Reading mutations in a minibinder against tRNA-specific adenosine deaminase

The target, tRNA-specific adenosine deaminase, is represented by this sequence: MREARKIIATGTNEREAKSDPTAHAEIVALRKAATDGWRLDNHTLVVTLEPCAMCAGAIAQARISKVIFGAWDEKAGAAGSVWDVLRDPRAIHRVEVESGVLQEECAALLSDFFRSGQ

The starting design is a 93-residue minibinder: SRRLRARLRLRLRARDENGELEPVEVEVDLEIDLDEEEAVEEVEVTSPDGSRTFTVLGFRVGNNILIIIVDENGEVVGLVLIGPDNMVIILNQ

Co-folded model of the target and the binder:
């Protein structure tokens, strides 16, 4: 029986909040995750939108083992759309990639439960 | 405490024994804690004919819920996002 996976870190875009042009969700999450050394071996990064070239490079530098993303980013994606940084054979670290699995149709059924009078 | 209980009907494309993608519809019944900042839920679901099993992982962080569906071979076959932001989760394997 497999042990349940645990959340190590999370991230959302913080570019505006921190006035930091590189604070994409992936960068934010990677920085939070590195608490016991810089290596994130045996970690999976799950992101809703395909990483851009900057984030793909950071993921590889962090030694992330696997990336899962839901939607392709045809304008900026670096896991196959515009280029493929994660699986380039010249990279020192190869990342396993699962792609294109977003199920958008089901999200509408749950959104009513999360609406508040914000 | 407040909990969201939702029944989802998902249309997955999962590989069969020959590696061919096939459509599989599953129903997922999730109960997600709304009072915690982060919550993790894991359930198993079966296809209606009982022949396929999927693991469903639900992650809630703030106003976002990410649901990951994994087939019997460990492959991700579905990902559902409910929430306003591009969301990243890093998991220990």
């Amino acid at each position: 029986m497999r042990e349940a996976r645990k959340i190590i870190a999370t991230g959302t875009n913080e570019r505006e909040a921190k006035s930091d042009p590189t604070a994409h969700a992936e960068i934010v999450a990677l920085r939070k995750a590195a608490t016991d050394g810089w290596r994130l071996d045996n970690h999976t990064l799950v992101v809703t939108l395909e990483p851009c070239a900057m984030c793909a490079g950071a993921i590889a530098q962090a030694r992330i083992s696997k990336v899962i993303f839901g939607a392709w980013d045809e304008k900026a994606g670096a896991a196959g759309s515009v280029w493929d940084v994660l699986r380039d054979p010249r990279a020192i670290h190869r990342v396993e990639v699962e792609s294109g699995v977003l199920q958008e149709e089901c999200a509408a059924l749950l959104s009513d439960f999360f609406r508040s009078g914000q | 405490s407040r909990r969201l209980r939702a029944r989802l009907r998902l249309r997955l494309r999962a590989r069969d024994e020959n590696g061919e993608l096939e459509p599989v519809e599953v129903e997922v019944d999730l109960e997600i804690d709304l009072d915690e900042e982060e919550a993790v839920e894991e359930v198993e679901v079966t296809s209606p004919d009982g022949s396929r099993t999927f693991t469903v992982l639900g992650f809630r962080v703030g106003n976002n819920i990410l649901i990951i569906i994994v087939d019997e071979n460990g492959e991700v076959v579905g990902l559902v996002l409910i929430g306003p932001d591009n969301m990243v989760i890093i998991l220990n394997q």

The site combines target strands, helices and loops. The binder's last strand, residues 87 to 92, makes backbone hydrogen bonds with two stretches of the target, K6 to G11 and T44 to T48, while the preceding binder strand pairs with target V101 and Q103. All structures and outcomes here come from a computer model, and none is measured in an experiment. Mutations always refer to the binder, and each variant is built on the best design so far and compared with it.

Q: What does M87A/N92Q, at the two ends of the last strand, do?

A: It is predicted to be tolerated, and the starting design stays. Binder position 87 bonds to target T48 through its backbone, which alanine can do as well as methionine. Binder Q92 keeps the contacts with target K6 and I8 and also reaches target H43, to no evident benefit.

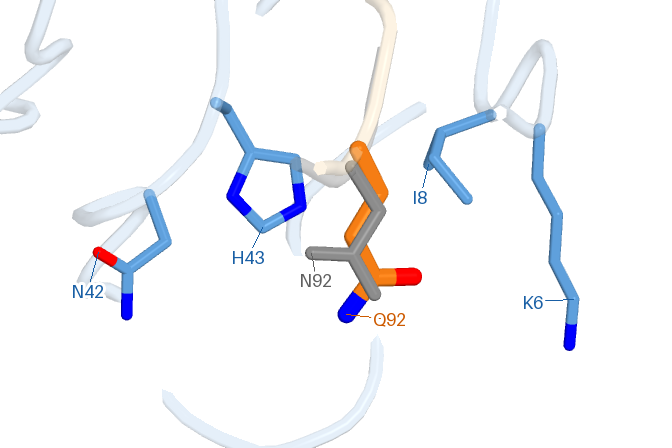
N92Q beside target K6, I8, N42 and H43, with the old side chain gray, the new one orange and target residues blue. Dashes in these pictures mark polar contacts in a single prediction; the text goes by what most predictions agree on, which may be fewer bonds.

Q: How does L79F/L91E, in the last two strands, fare?

A: It is a poorer predicted binder and is dropped. Binder L79 rests against target V46, V101 and L102, binder L91 against target I7, and both make backbone hydrogen bonds to the target. Neither replacement can be placed reliably. Crowding by the ring or a charge on a nonpolar surface could be responsible, but the two are not tested separately.

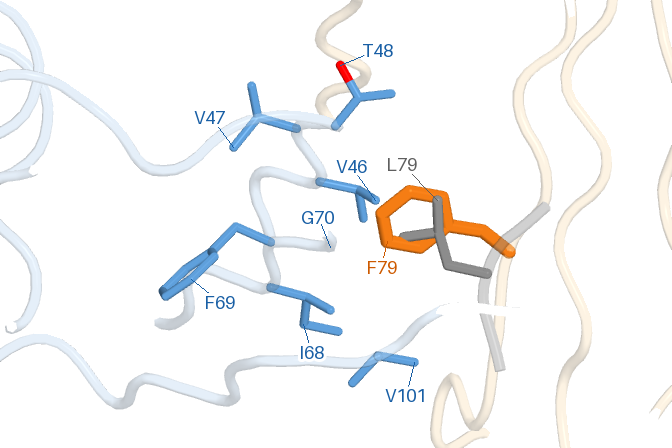
L79F with target V46, T48, I68 and V101 among its neighbors.

Q: What about L66F, in the fifth strand?

A: It ranks about the same and is not kept. The leucine only grazes target T48, whereas the ring packs against it, and binder E38 gains a hydrogen bond to target T10. Added contact does not always improve a prediction.

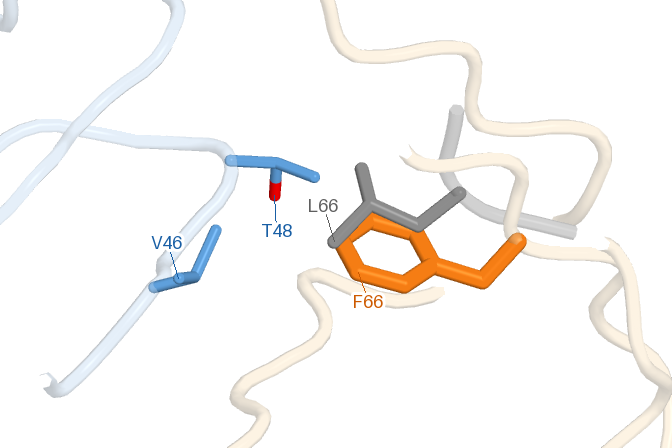
L66F near target V46 and T48.

Q: And V70F, farther along that strand?

A: This variant ranks higher and becomes the best design so far. Valine has no lasting contact with the target, but phenylalanine reaches target R5, whose long side chain and flat charged group can suit an aromatic ring. A salt bridge also appears between binder E75 and target K66, so the gain may not be wholly local.

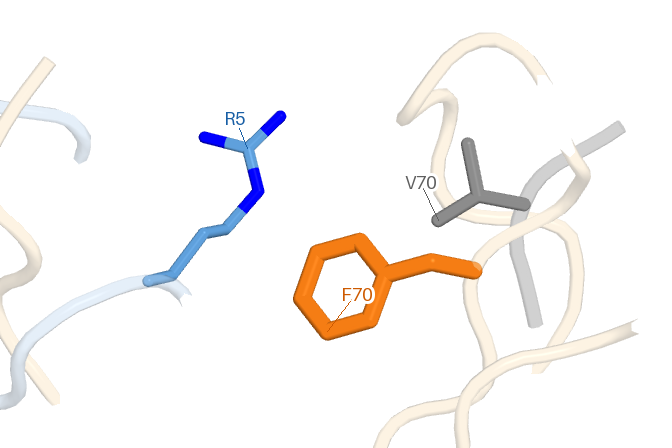
V70F beside target R5.

Q: What follows from V88T, in the last strand?

A: The ranking is essentially unchanged, and valine stays. Threonine has nearly the same shape and keeps the backbone bond to target G11 and the packing against target A25, E26, A29, L45 and V47. Its hydroxyl bonds to the backbone of target E26, perhaps just repaying the cost of burying a polar group.

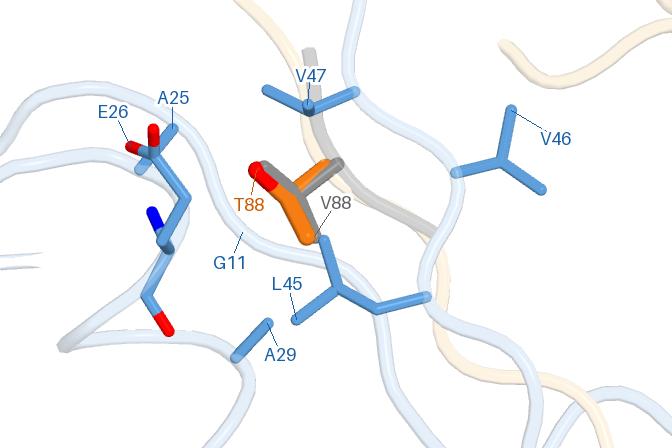
V88T among target G11, A25, E26, A29, L45 and V47.

Q: Does Q93G, at the binder's C terminus, matter?

A: It is computed to be neutral and is not adopted. The backbone bond to target N42 survives, and another forms to target T44. The glutamine side chain seems to contribute little.

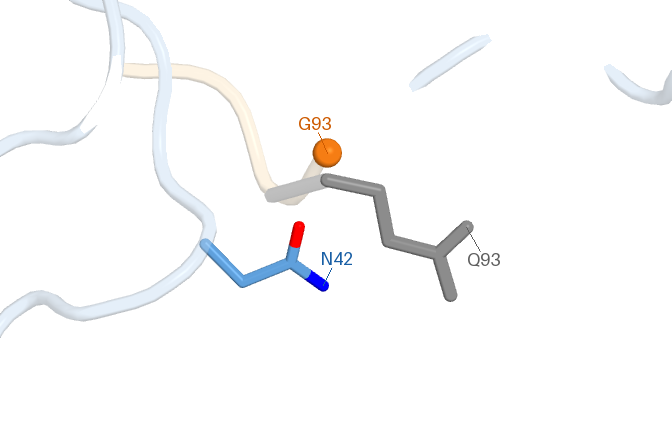
Q93G next to target N42.

Q: How does T55S/L81H, in the fourth and sixth strands, compare?

A: It is more likely to bind, by the model, and both mutations are carried forward. Binder S55 just brushes target R2 and R5, where threonine has no steady contact, and H81 lies against target T48 as leucine does. Packing on target F113, I7 and T10 by binder L4, F59 and V61 is lost, so the contacts do not explain the gain.

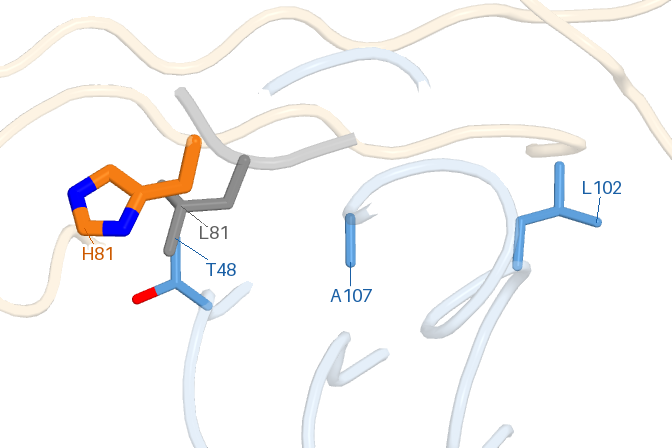
L81H with target T48, L102 and A107.

Q: What comes of A6I/N92P, in the first and last strands?

A: The pair is predicted to be advantageous and joins the best design so far. Binder position 6 has no regular target contact before or after. Proline, which lacks an amide hydrogen, gives up the backbone bond to target K6 and the contact with target H43, and packs against target K6 and I8. Elsewhere, binder L4 regains target F113, binder E42 bonds to the backbone of target R5, and binder I90 meets target I8. Proline may steady the strand's end, though neither mutation can be credited alone.

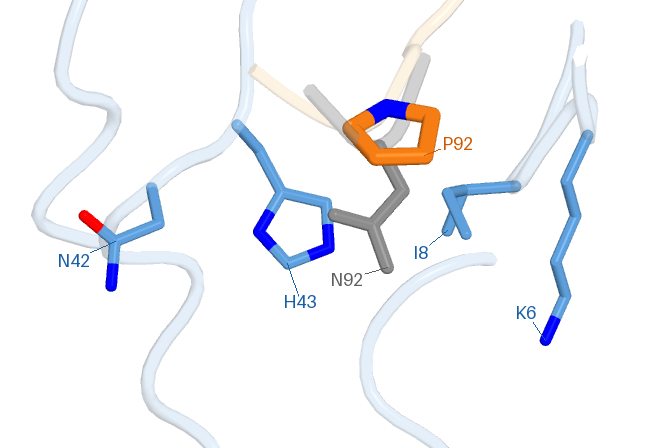
N92P beside target K6, I8, N42 and H43.

Q: What is the effect of L4E/F70H, in the first and fifth strands?

A: It ranks lower and is set aside. Glutamate loses the leucine's contact with target F113, while histidine still lies on target R5 and adds a hydrogen bond to it. Reduced nonpolar packing at either position is a plausible cause, although T55S/L81H ranks higher despite losing the same F113 contact.

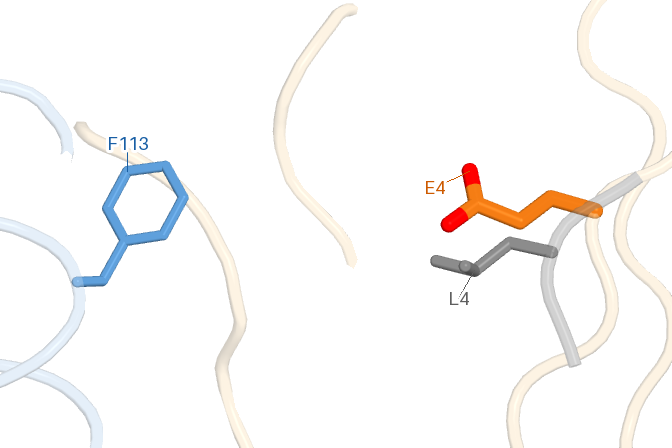
L4E and target F113.

Q: Where does E44D/I82M, in the third and sixth strands, rank?

A: It ranks about level, so neither mutation is kept. Aspartate preserves the salt bridge and packing with target R2. Methionine trades target L110 and F114 for F113 on the same helix, apparently an even exchange of hydrophobic contacts.

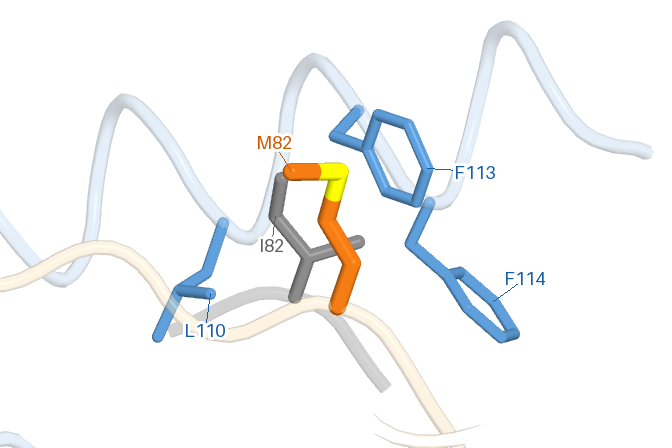
I82M with target L110, F113 and F114.

Q: What does E44D do by itself?

A: It is predicted to be tolerated, and glutamate stays. The shorter side chain stops packing against target R2 but retains the salt bridge, suggesting that either acid serves.

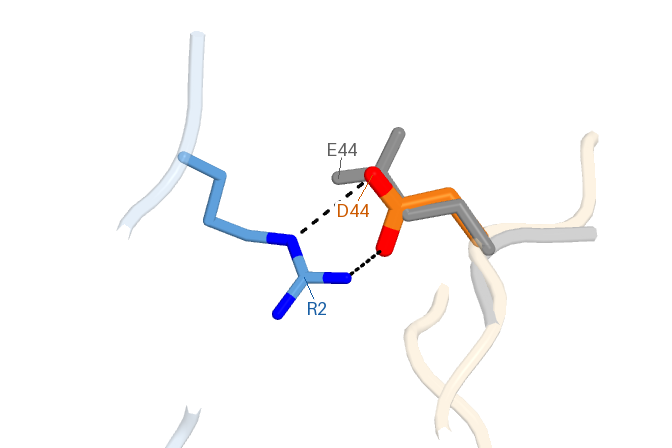
E44D beside target R2.

Q: How about N86F, in the loop before the last strand?

A: It is computed to be unfavorable and is discarded. Asparagine hydrogen-bonds to target T48 and the backbone of target L49, whereas phenylalanine keeps only the packing on that leucine. Other losses include the salt bridge from binder E44 to target R2. This loop probably suits a small polar residue better than a bulky ring.

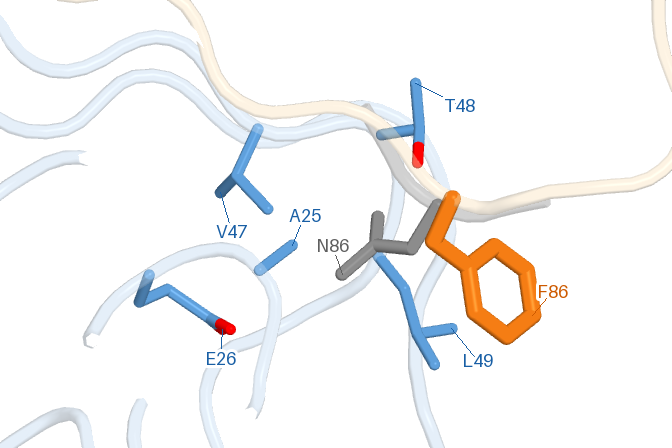
N86F among target A25, E26, V47, T48 and L49.

Q: What happens with I89V/Q93N, in and just after the last strand?

A: The predicted binding is much the same, and the pair is not retained. Valine keeps the packing on target I7 and the backbone bond to target V46, but no longer packs against the latter. Asparagine adds hydrogen bonds to target T44 and S65. The effects may cancel, or both may be small.

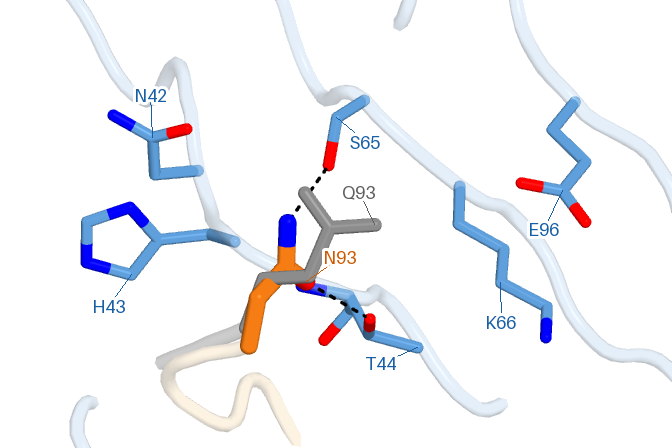
Q93N near target N42, H43, T44 and S65.

Q: How does F59V, in the fourth strand, turn out?

A: It is a better predicted binder and is carried forward. The ring packs against target T10, while valine only skims target I7 and T10. Binder V61 now settles on target T10 and binder M87 on target T12, although binder L66 and N86 lose contacts with target T48. Removing bulk may let neighboring residues fit more closely.

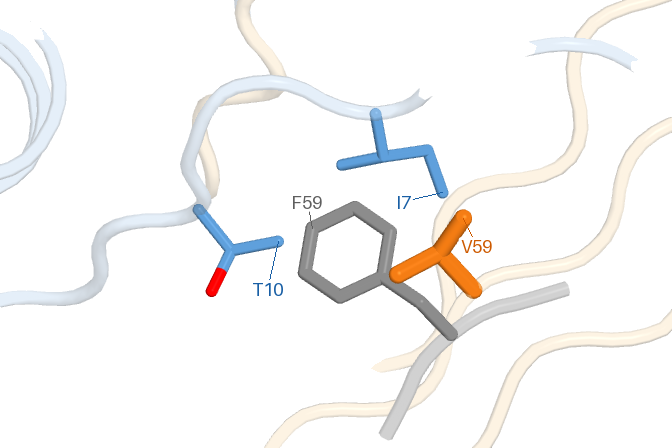
F59V with target I7 and T10.

Q: What does I90Y/L91W, within the last strand, bring?

A: It is far less likely to bind, by the model, and is rejected. The backbone bonds of both positions persist, but tyrosine leaves target A29 and L30 and reaches target A33, L40 and I64. Tryptophan spreads from target I7 onto target T44 and V46, and binder E75 comes near the like-charged target E98. The large rings probably strain a close fit, though their separate effects are unknown.

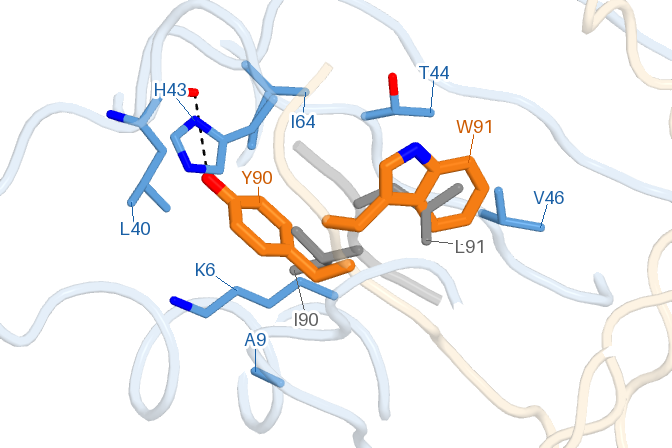
I90Y and L91W with target K6, A9, L40, H43, T44, V46 and I64.

Q: What does E75Y, in the loop before the sixth strand, change?

A: It is computed to be neutral and is not taken up. Tyrosine loses the salt bridge to target K66 and finds no stable partner. That bridge therefore seems dispensable, and is a less likely explanation for the gain with V70F.

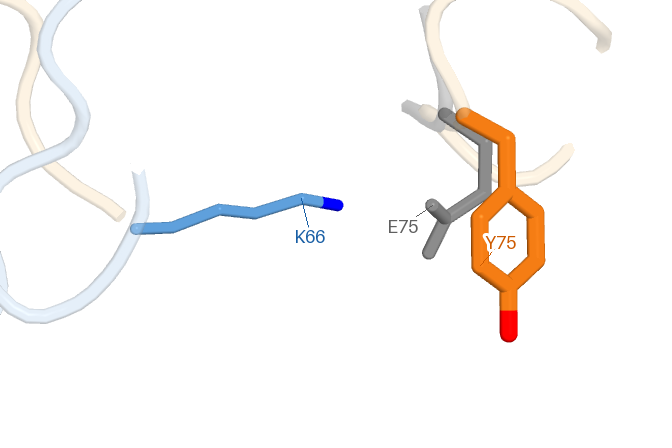
E75Y beside target K66.

The best design overall carries A6I/T55S/F59V/V70F/L81H/N92P. It ranks far higher than the start, and its interface is predicted with confidence.

Its sequence is: SRRLRIRLRLRLRARDENGELEPVEVEVDLEIDLDEEEAVEEVEVTSPDGSRTFSVLGVRVGNNILIIIFDENGEVVGLVHIGPDNMVIILPQ

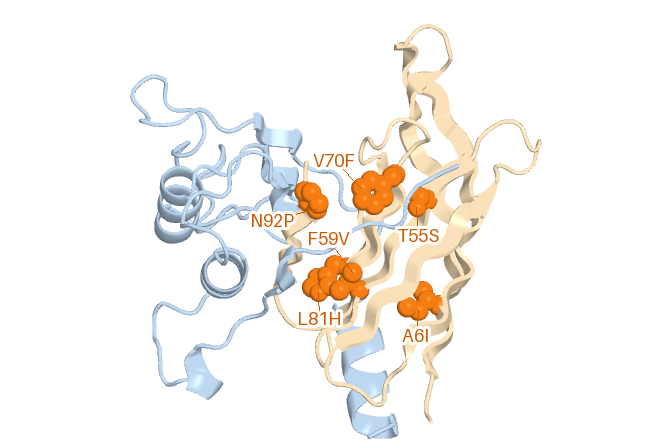
The whole final complex, with the target pale blue, the binder pale orange and side chains that differ from the start as orange spheres.

Against this target, the predictions favor a last strand that bonds through its backbone and carries aliphatic side chains. Binder V88 and I90 fit between the target helix around A29 and the target strand around L45, while binder I89 and L91 cover target I7. Binder L79 adds backbone pairing and nonpolar packing near target V101, and either isoleucine or methionine at binder position 82 serves against the target's last helix.

Around this core, the predictions favor a binder with phenylalanine at 70 to reach target R5, the smaller valine at 59 and a polar asparagine at 86. Binder S55 with H81, and I6 with P92, are supported only as pairs. Binder positions 44, 66, 75, 87 and 93 accept the replacements tried, and 88 accepts threonine. The changes to avoid are large aromatics together at 90 and 91, phenylalanine at 86, and the pairs L79F/L91E and L4E/F70H, each of which puts a charge in place of a leucine that meets nonpolar target surface.